The target is the biotin carboxyl carrier protein of acetyl-CoA carboxylase from Loigolactobacillus.

Target sequence: MDKKHIADLLAVLDKSNFDDIELRDADLYLHVRRGEVAHAPATKPAAVRPTNGKVVKSPMVGIVHLLDDAKKPFVEVGQTVKPGTTLAQIESMKLFNDITSPVAGTVAAIHVSDKQTVAYATPLFEITEAD

Starting minibinder sequence: SSPAEEMQLLNDAKAVILSDDFSVDEKEEVMVRAARFLSEDHFKRLIRAVEDPDIKRNLKSWHKKDAKRNLKSKDPDTRELARFFVEYFGIDLN

Here is the predicted structure of the unmutated complex.
């Protein structure tokens, strides 16, 4: 099976749930944001600064959920968190997995949009570590 | 989707994950997206078809973290899937 067949398969899946699924790769997505008008998730192109904090990365391929069941954000930029505070959930393989803060600190950035598809090691959050 | 469409999706997803033409990341993305449209029985068949040891290791590692919570979920489908992952991959809950 070649890459054309995977694109056809993903296109069928997108038609079944248009608002929740997007087809992209990292290089194309970054390039497309500058020249395309498609329904792309918003990301902050300059959100990544070298900091003294911790970057929380996705541990798996999945769909990130920034809102809980009550449609409230798990966290917001500027919010103080403790180790173990849930920052998001990743929907993968029919199950939800919590993404938690590894440190106490303040949420400095959220690098992803709600319901964005993410890959292994995709940056999700930046936490400015508390001393 | 219809039973025929779901079976076709399962077969297409299996063809992707067994092919040498795709990266681990591409295979896992297909599995994540296909899972949303497969019944639990067909999804379990997709998981059983995985041969790549890197994908198996990732699946085991990813679901171990929340296995205890998912086994206690109020949703019976979530509990059954959590049980499947624990049993199939031999996840140590201690």
């Amino acid at each position: 099976m070649d890459k054309k067949h995977i694109a056809d398969l993903l296109a069928v899946l997108d038609k079944s749930n248009f608002d929740d699924i997007e087809l992209r790769d990292a290089d194309l997505y970054l390039h497309v944001r500058r020249g395309e008008v498609a329904h792309a998730p918003a990301t902050k192109p300059a959100a990544v600064r070298p900091t003294n904090g911790k970057v929380v990365k996705s541990p798996m391929v999945g769909i990130v959920h920034l809102l809980d069941d009550a449609k409230k954000p798990f966290v917001e930029v500027g919010q103080t968190v403790k180790p173990g505070t849930t920052l998001a959930q990743i929907e993968s393989m029919k199950l939800f997995n919590d993404i938690t803060s590894p440190v106490a600190g303040t949420v400095a950035a959220i690098h992803v949009s709600d319901k964005q598809t993410v890959a292994y090691a995709t940056p999700l959050f930046e936490i400015t570590e508390a001393d | 989707s219809s039973p025929a469409e779901e079976m076709q999706l399962l077969n297409d997803a299996k063809a992707v994950i067994l092919s040498d033409d795709f990266s681990v990341d591409e295979k896992e993305e297909v599995m994540v997206r296909a899972a949303r449209f497969l019944s639990e029985d067909h999804f379990k068949r997709l998981i059983r078809a995985v041969e790549d040891p890197d994908i198996k290791r990732n699946l085991k590692s990813w679901h171990k973290k929340d296995a205890k919570r998912n086994l206690k979920s109020k949703d019976p489908d979530t509990r059954e899937l959590a049980r499947f992952f624990v049993e199939y991959f031999g996840i140590d809950l201690n």

All structures here are predicted, and every effect comes from comparing computed interfaces rather than from measurement.

## Variant 1: p.Asp66Leu

The p.Asp66Leu variant's predicted grip on the target is tighter than before. In a binder loop, Asp66 touches target Asn97 and hydrogen-bonds to the backbone of target Asp98, close to that residue's negative charge. Leucine keeps only the Asn97 contact, while binder Arg69 gains a hydrogen bond to the same asparagine. Relief of repulsion may help in this setting. This variant becomes the parent sequence.

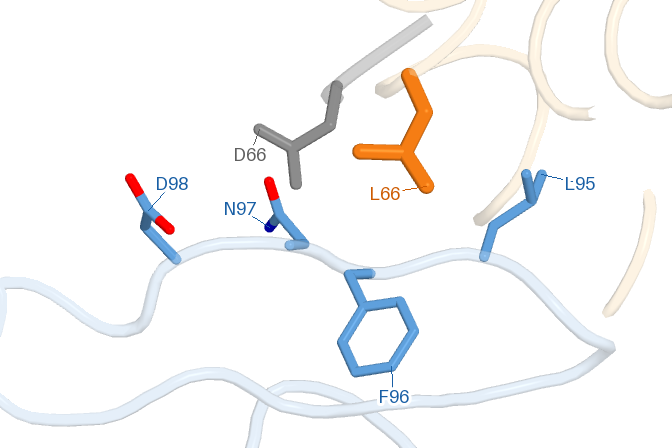
Binder p.Asp66Leu beside target Leu95, Phe96, Asn97 and Asp98, with the old side chain gray, the new orange and target residues blue. Here and below, any dashes link polar atoms that lie close in one sampled model; the text follows the consensus of the predictions, so the two can differ.

## Variant 2: p.Glu40Arg

In predicted binding, p.Glu40Arg is essentially unchanged. Either side chain, in binder helix 3, only grazes target Lys94, which may explain why reversing the charge matters so little. The parent sequence stays.

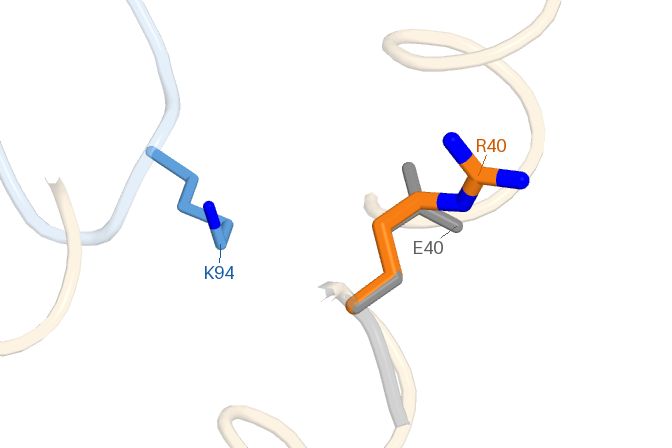
Binder p.Glu40Arg with target Lys94.

## Variant 3: p.Asp12Tyr/p.Leu38Tyr

Versus the parent sequence, p.Asp12Tyr/p.Leu38Tyr is predicted to be a far weaker binder. Binder Asp12 has no consistent partner, whereas loop residue Leu38 makes a backbone hydrogen bond to target Lys94. A bulky ring might disturb that loop, but the variant cannot be placed reliably on the target, and either mutation could be responsible.

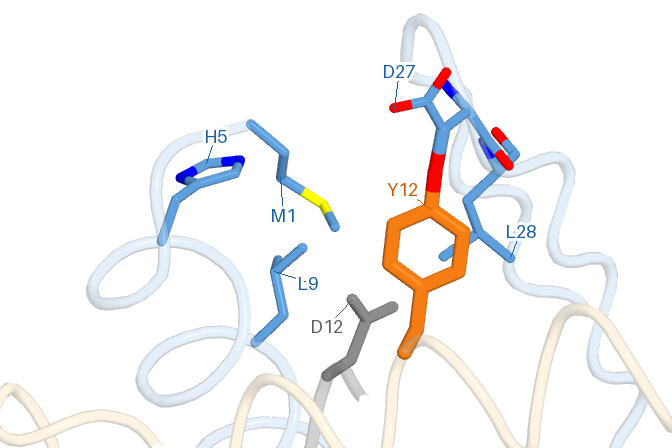
Binder p.Asp12Tyr with target Met1, His5 and Leu9.

## Variant 4: p.Phe43Leu/p.Trp62Asp

The modelled grip of p.Phe43Leu/p.Trp62Asp is much tighter than before. In binder helix 3, Leu43 preserves phenylalanine's packing against target Met93 and Lys94. In helix 4, binder Trp62 spans target Pro59, Met60, Ile90, Ser92 and Asn97, while aspartate reaches only Met60.

The binder shifts, and its Arg36 loses a salt bridge to target Glu91. Smaller side chains may let it settle better overall despite these losses, although neither mutation can be credited alone. Both enter the parent sequence.

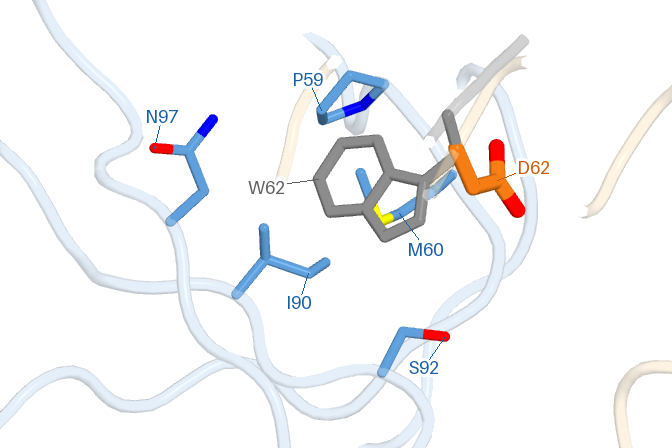
Binder p.Trp62Asp with target Pro59, Met60, Ile90, Ser92 and Asn97.

## Variant 5: p.Leu66Asp/p.Leu81Ile

Computed binding improves with p.Leu66Asp/p.Leu81Ile. Binder position 66 gives up packing against target Met60, Leu95 and Phe96, and regains both the backbone hydrogen bond and the like-charge encounter with target Asp98. In helix 6, binder Ile81 retains contact with target Leu95, and elsewhere binder Val32 and Leu59 return to target Met93.

Both mutations are carried forward, undoing variant 1. The preference at position 66 may depend on the shifted pose, or isoleucine may outweigh a cost of aspartate.

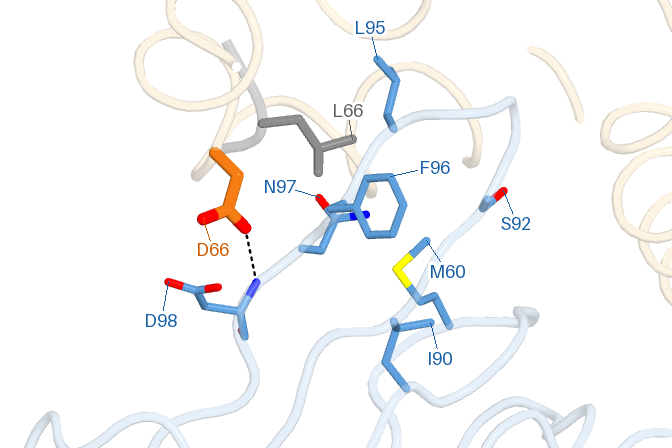
Binder p.Leu66Asp with target Met60, Leu95, Phe96, Asn97 and Asp98.

## Variant 6: p.Leu9Tyr/p.Leu43Met

Compared with the parent sequence, p.Leu9Tyr/p.Leu43Met is expected to bind far more weakly. Binder Leu9, in helix 1, lacks a stable contact, while Leu43 rests against target Met93 and Lys94. Flexible methionine could fit there less well, but no dependable complex emerges, and the tyrosine may equally be at fault.

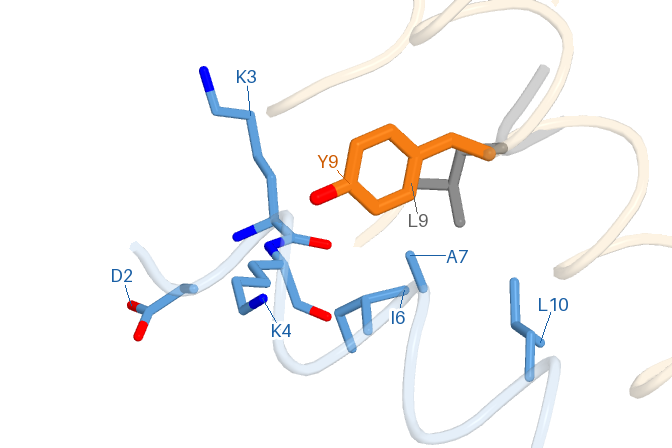
Binder p.Leu9Tyr, overlaid on the parent pose, with target Lys3, Ile6 and Leu10.

## Variant 7: p.Glu5Trp/p.His63Ser

The predicted hold of p.Glu5Trp/p.His63Ser is much looser, and its position on the target is uncertain. Binder Glu5 has no regular partner, but His63 in helix 4 lies against target Ser92 and Leu95 and hydrogen-bonds to Asn97. Serine is probably too short to do both jobs, though its effect is not isolated.

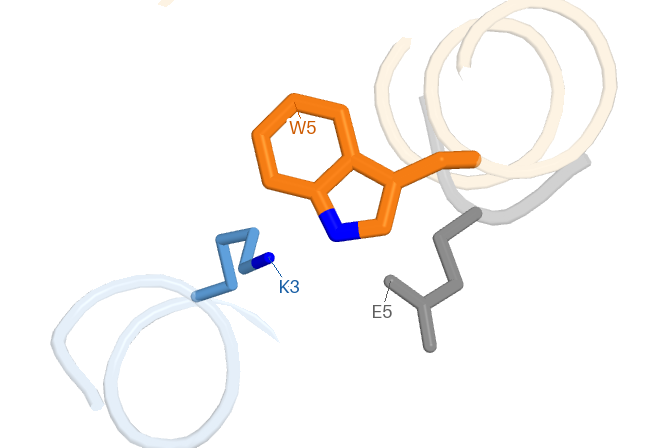
Binder p.Glu5Trp, overlaid on the parent pose, with target Lys3.

## Variant 8: p.Phe37Met

Modelled binding is severely impaired by p.Phe37Met. Phe37, in binder helix 2, makes no persistent target contact in the parent sequence, and the variant has no well-defined placement. Contacts do not explain this loss.

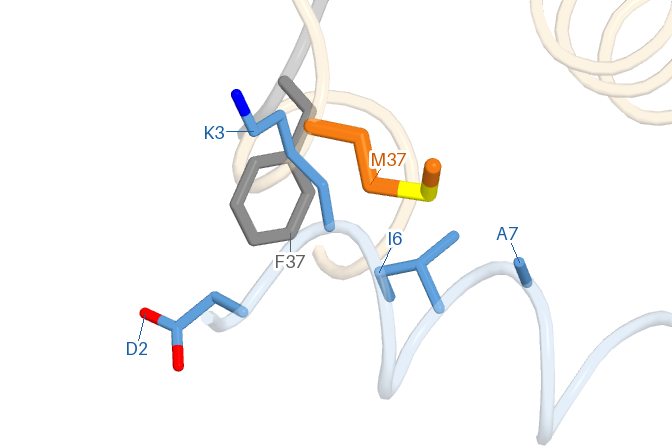
Binder p.Phe37Met, overlaid on the parent pose, with target Asp2, Lys3, Ile6 and Ala7.

## Variant 9: p.Phe37Val

Against the parent sequence, p.Phe37Val is predicted to be much the weaker binder, again without a reliable pose. Neither a flexible nor a branched hydrophobic residue replaces the ring, which suggests that its size or shape supports the binder's structure.

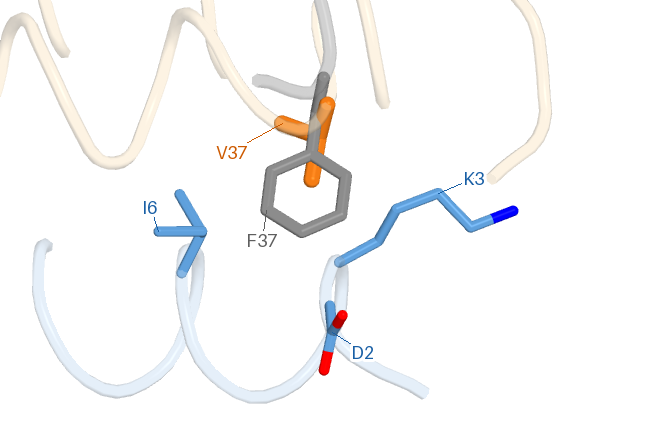
Binder p.Phe37Val, overlaid on the parent pose, with target Asp2, Lys3 and Ile6.

## Variant 10: p.Val32Gln

The computed grip of p.Val32Gln is far looser. Val32, in binder helix 2, nestles among target Val61, Gly62, Ile63 and Met93. Glutamine holds none of these contacts, and the binder moves, separating its Glu28 from target Val61 and its Thr78 from target Leu95. This nonpolar patch seems poorly suited to a longer, polar side chain.

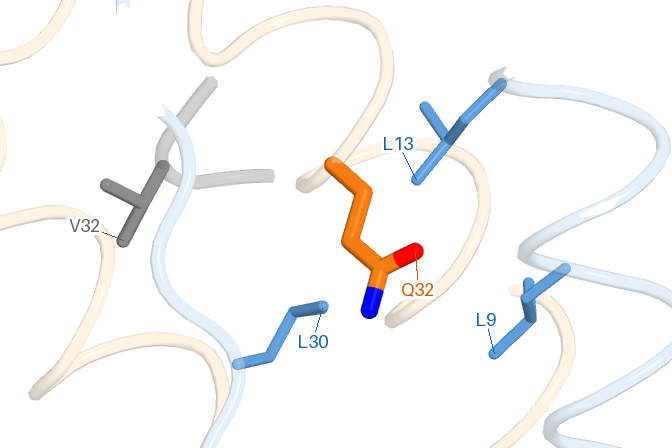
Binder p.Val32Gln in the variant's pose, with target Leu9, Leu13 and Leu30.

## Variant 11: p.Phe37Ile/p.Asn70Val

Predicted binding falls sharply with p.Phe37Ile/p.Asn70Val, leaving the complex poorly defined. Asn70, in binder helix 5, touches target Leu95 and hydrogen-bonds to the backbone of target Phe96. Valine's side chain cannot form that bond, but losing binder Phe37 might alone account for the result.

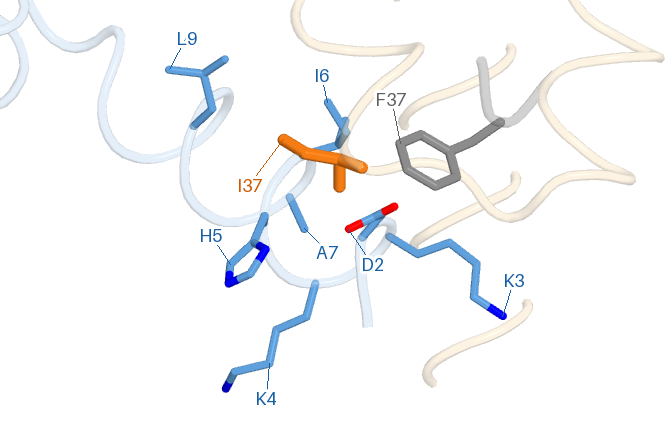
Binder p.Phe37Ile, overlaid on the parent pose, with target Asp2, Lys3 and Ile6.

## Variant 12: p.Phe37Val/p.Arg69Thr

Relative to the parent sequence, p.Phe37Val/p.Arg69Thr is modelled as a far weaker binder with no settled position. Binder Arg69, in helix 5, forms a salt bridge with target Asp98 and a hydrogen bond to the target's Phe96 backbone. Threonine lacks its reach and charge, but p.Phe37Val is already damaging alone, so the arginine's contribution remains unknown.

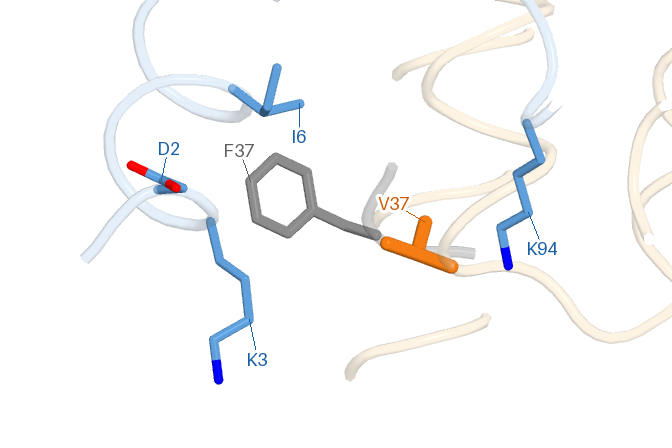
Binder p.Phe37Val, overlaid on the parent pose, with target Asp2, Lys3, Ile6 and Lys94.

## Variant 13: p.Asp77Ser

The expected grip of p.Asp77Ser is much looser, with no trustworthy pose. Asp77, in binder helix 6, only brushes target Lys94. Serine may forfeit an electrostatic attraction, though so light a contact hardly explains so large an effect.

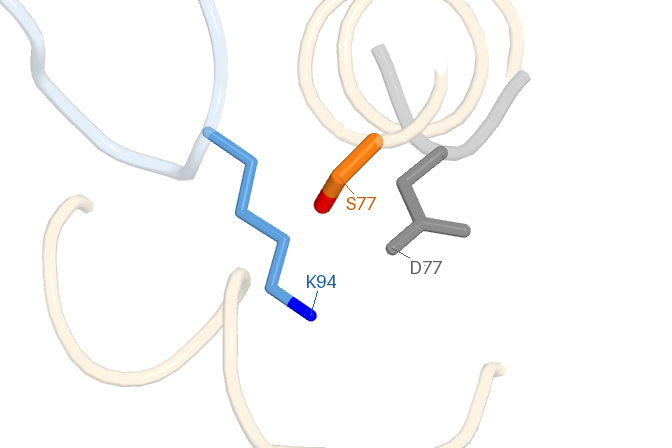
Binder p.Asp77Ser, overlaid on the parent pose, with target Lys94.

## Variant 14: p.Glu26Asp

In computed binding, p.Glu26Asp is heavily impaired, and its placement is unresolved. Binder Glu26 has no lasting target partner, so contacts offer no explanation. Aspartate keeps the charge but favors helices less, which might unsettle helix 2.

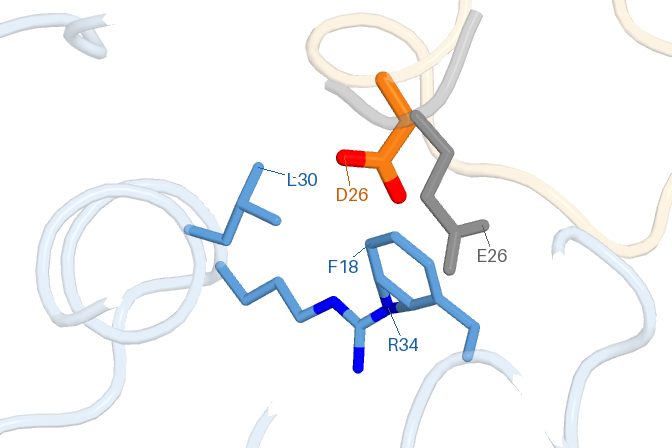
Binder p.Glu26Asp, overlaid on the parent pose, with target Phe18, Leu30 and Arg34.

## Variant 15: p.Val30Met

Versus the parent sequence, p.Val30Met is predicted to bind far more weakly. Val30, in binder helix 2, leans on target Leu10. The longer methionine may crowd this spot, although the variant's pose is too uncertain to tell.

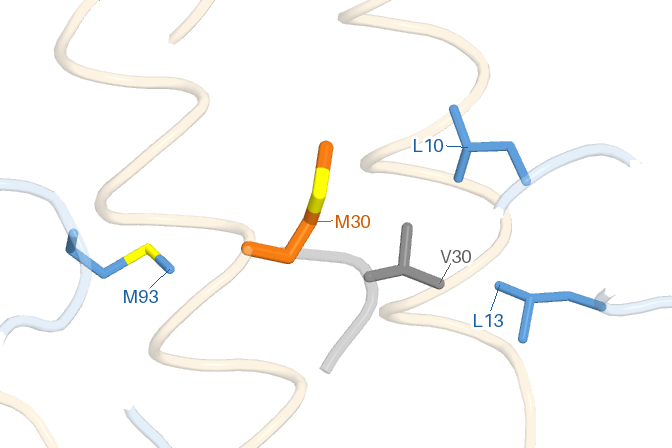
Binder p.Val30Met, overlaid on the parent pose, with target Leu10, Leu13 and Met93.

## Variant 16: p.Asp25Glu/p.Arg36Asp

The modelled grip of p.Asp25Glu/p.Arg36Asp is about as tight as before. In binder helix 2, Glu25 just reaches target Val61, Ala119 and Tyr120. Binder position 36 loses its packing against target Ile63 and brings a negative charge near target Glu91. New contacts may compensate: binder Arg33 meets target Leu10, and binder Asp77 forms a salt bridge with target Lys94. Neither mutation is kept.

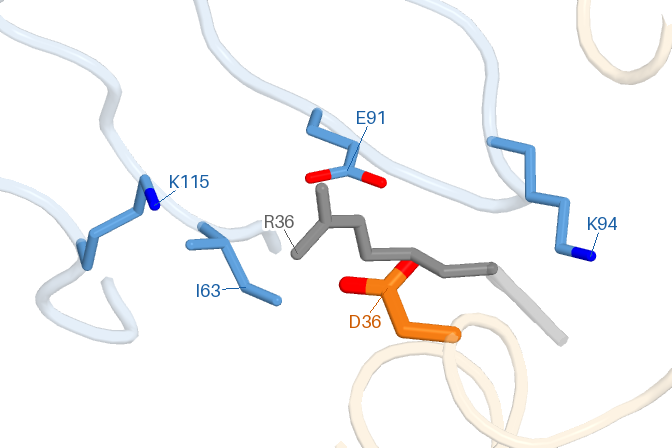
Binder p.Arg36Asp with target Ile63, Glu91, Lys94 and Lys115.

## Variant 17: p.Asn70Tyr

Predicted binding is greatly impaired by p.Asn70Tyr, and no convincing pose results. The small amide of binder Asn70 fits beside target Leu95 while bonding to the target's Phe96 backbone. Tyrosine can also hydrogen-bond, but its ring probably cannot reproduce that close geometry.

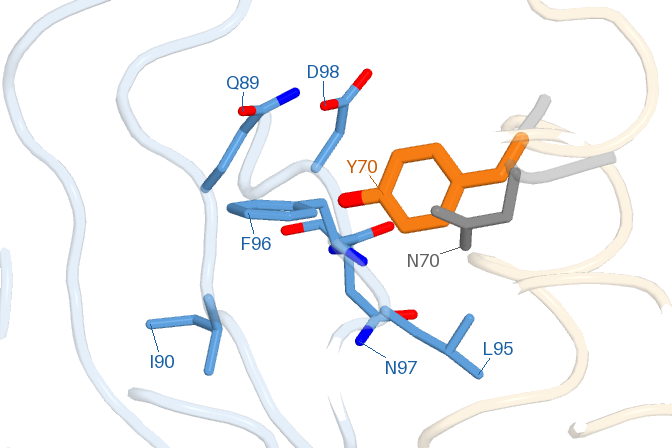
Binder p.Asn70Tyr, overlaid on the parent pose, with target Leu95, Phe96, Asn97 and Asp98.

## Variant 18: p.Glu40Pro

Against the parent sequence, still that of variant 5, p.Glu40Pro is expected to be the stronger binder. Like glutamate, proline scarcely reaches target Lys94, but binder Ala35 gains a backbone hydrogen bond to that lysine. Since arginine here makes little difference, the benefit plausibly comes from proline stiffening the start of helix 3 rather than from charge. The mutation is kept.

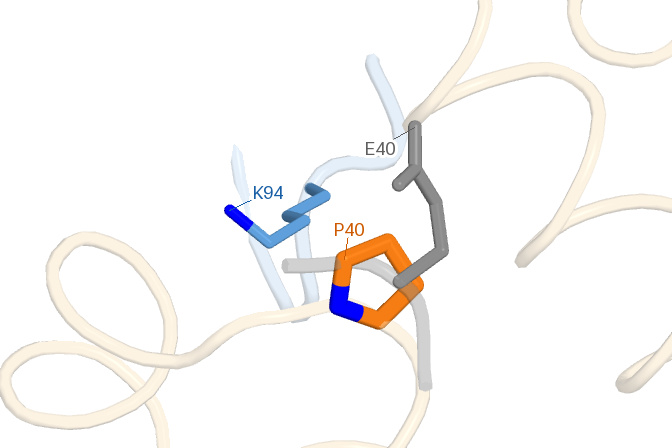
Binder p.Glu40Pro with target Lys94.

## What the target favors

The best design overall is variant 18, which carries p.Glu40Pro/p.Phe43Leu/p.Trp62Asp/p.Leu81Ile and is predicted to bind far better than the start.

Final sequence: SSPAEEMQLLNDAKAVILSDDFSVDEKEEVMVRAARFLSPDHLKRLIRAVEDPDIKRNLKSDHKKDAKRNLKSKDPDTREIARFFVEYFGIDLN

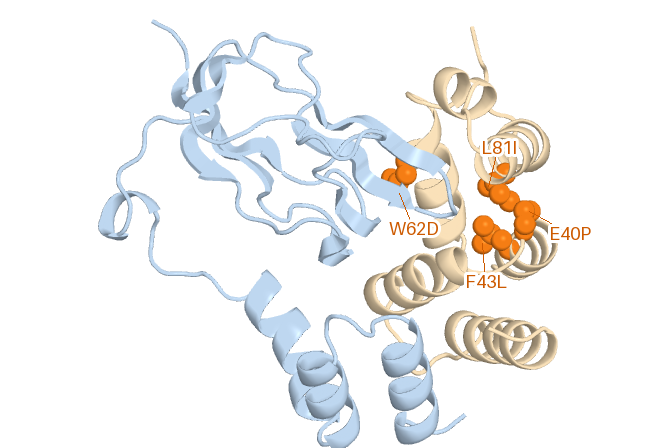
The final complex, with the target pale blue, the binder pale orange and side chains that differ from the start as orange spheres.

The predictions favor a hydrophobic surface around target Met93, Lys94 and Leu95, supplied by binder Met31, Leu43, Ile47, Leu59, Ile81 and Phe85. Beside it, a compact nonpolar residue at binder position 32 suits target Val61, Gly62 and Ile63.

Polar contacts surround this packing. Binder Ala35 and Leu38 make backbone hydrogen bonds to target Lys94, whose charge pairs with binder Asp77. Binder His63, Arg69 and Asn70 engage target Asn97, Asp98 and the Phe96 backbone, respectively.

Within the binder, the predictions also favor proline at 40 and, as a pair, the smaller Leu43 and Asp62, while the choice at 66 remains ambiguous. They disfavor glutamine at 32, extra bulk at 30 or 70, and serine at 77. They also favor keeping binder Phe37 and Glu26, so a residue with little target contact is not necessarily free to change.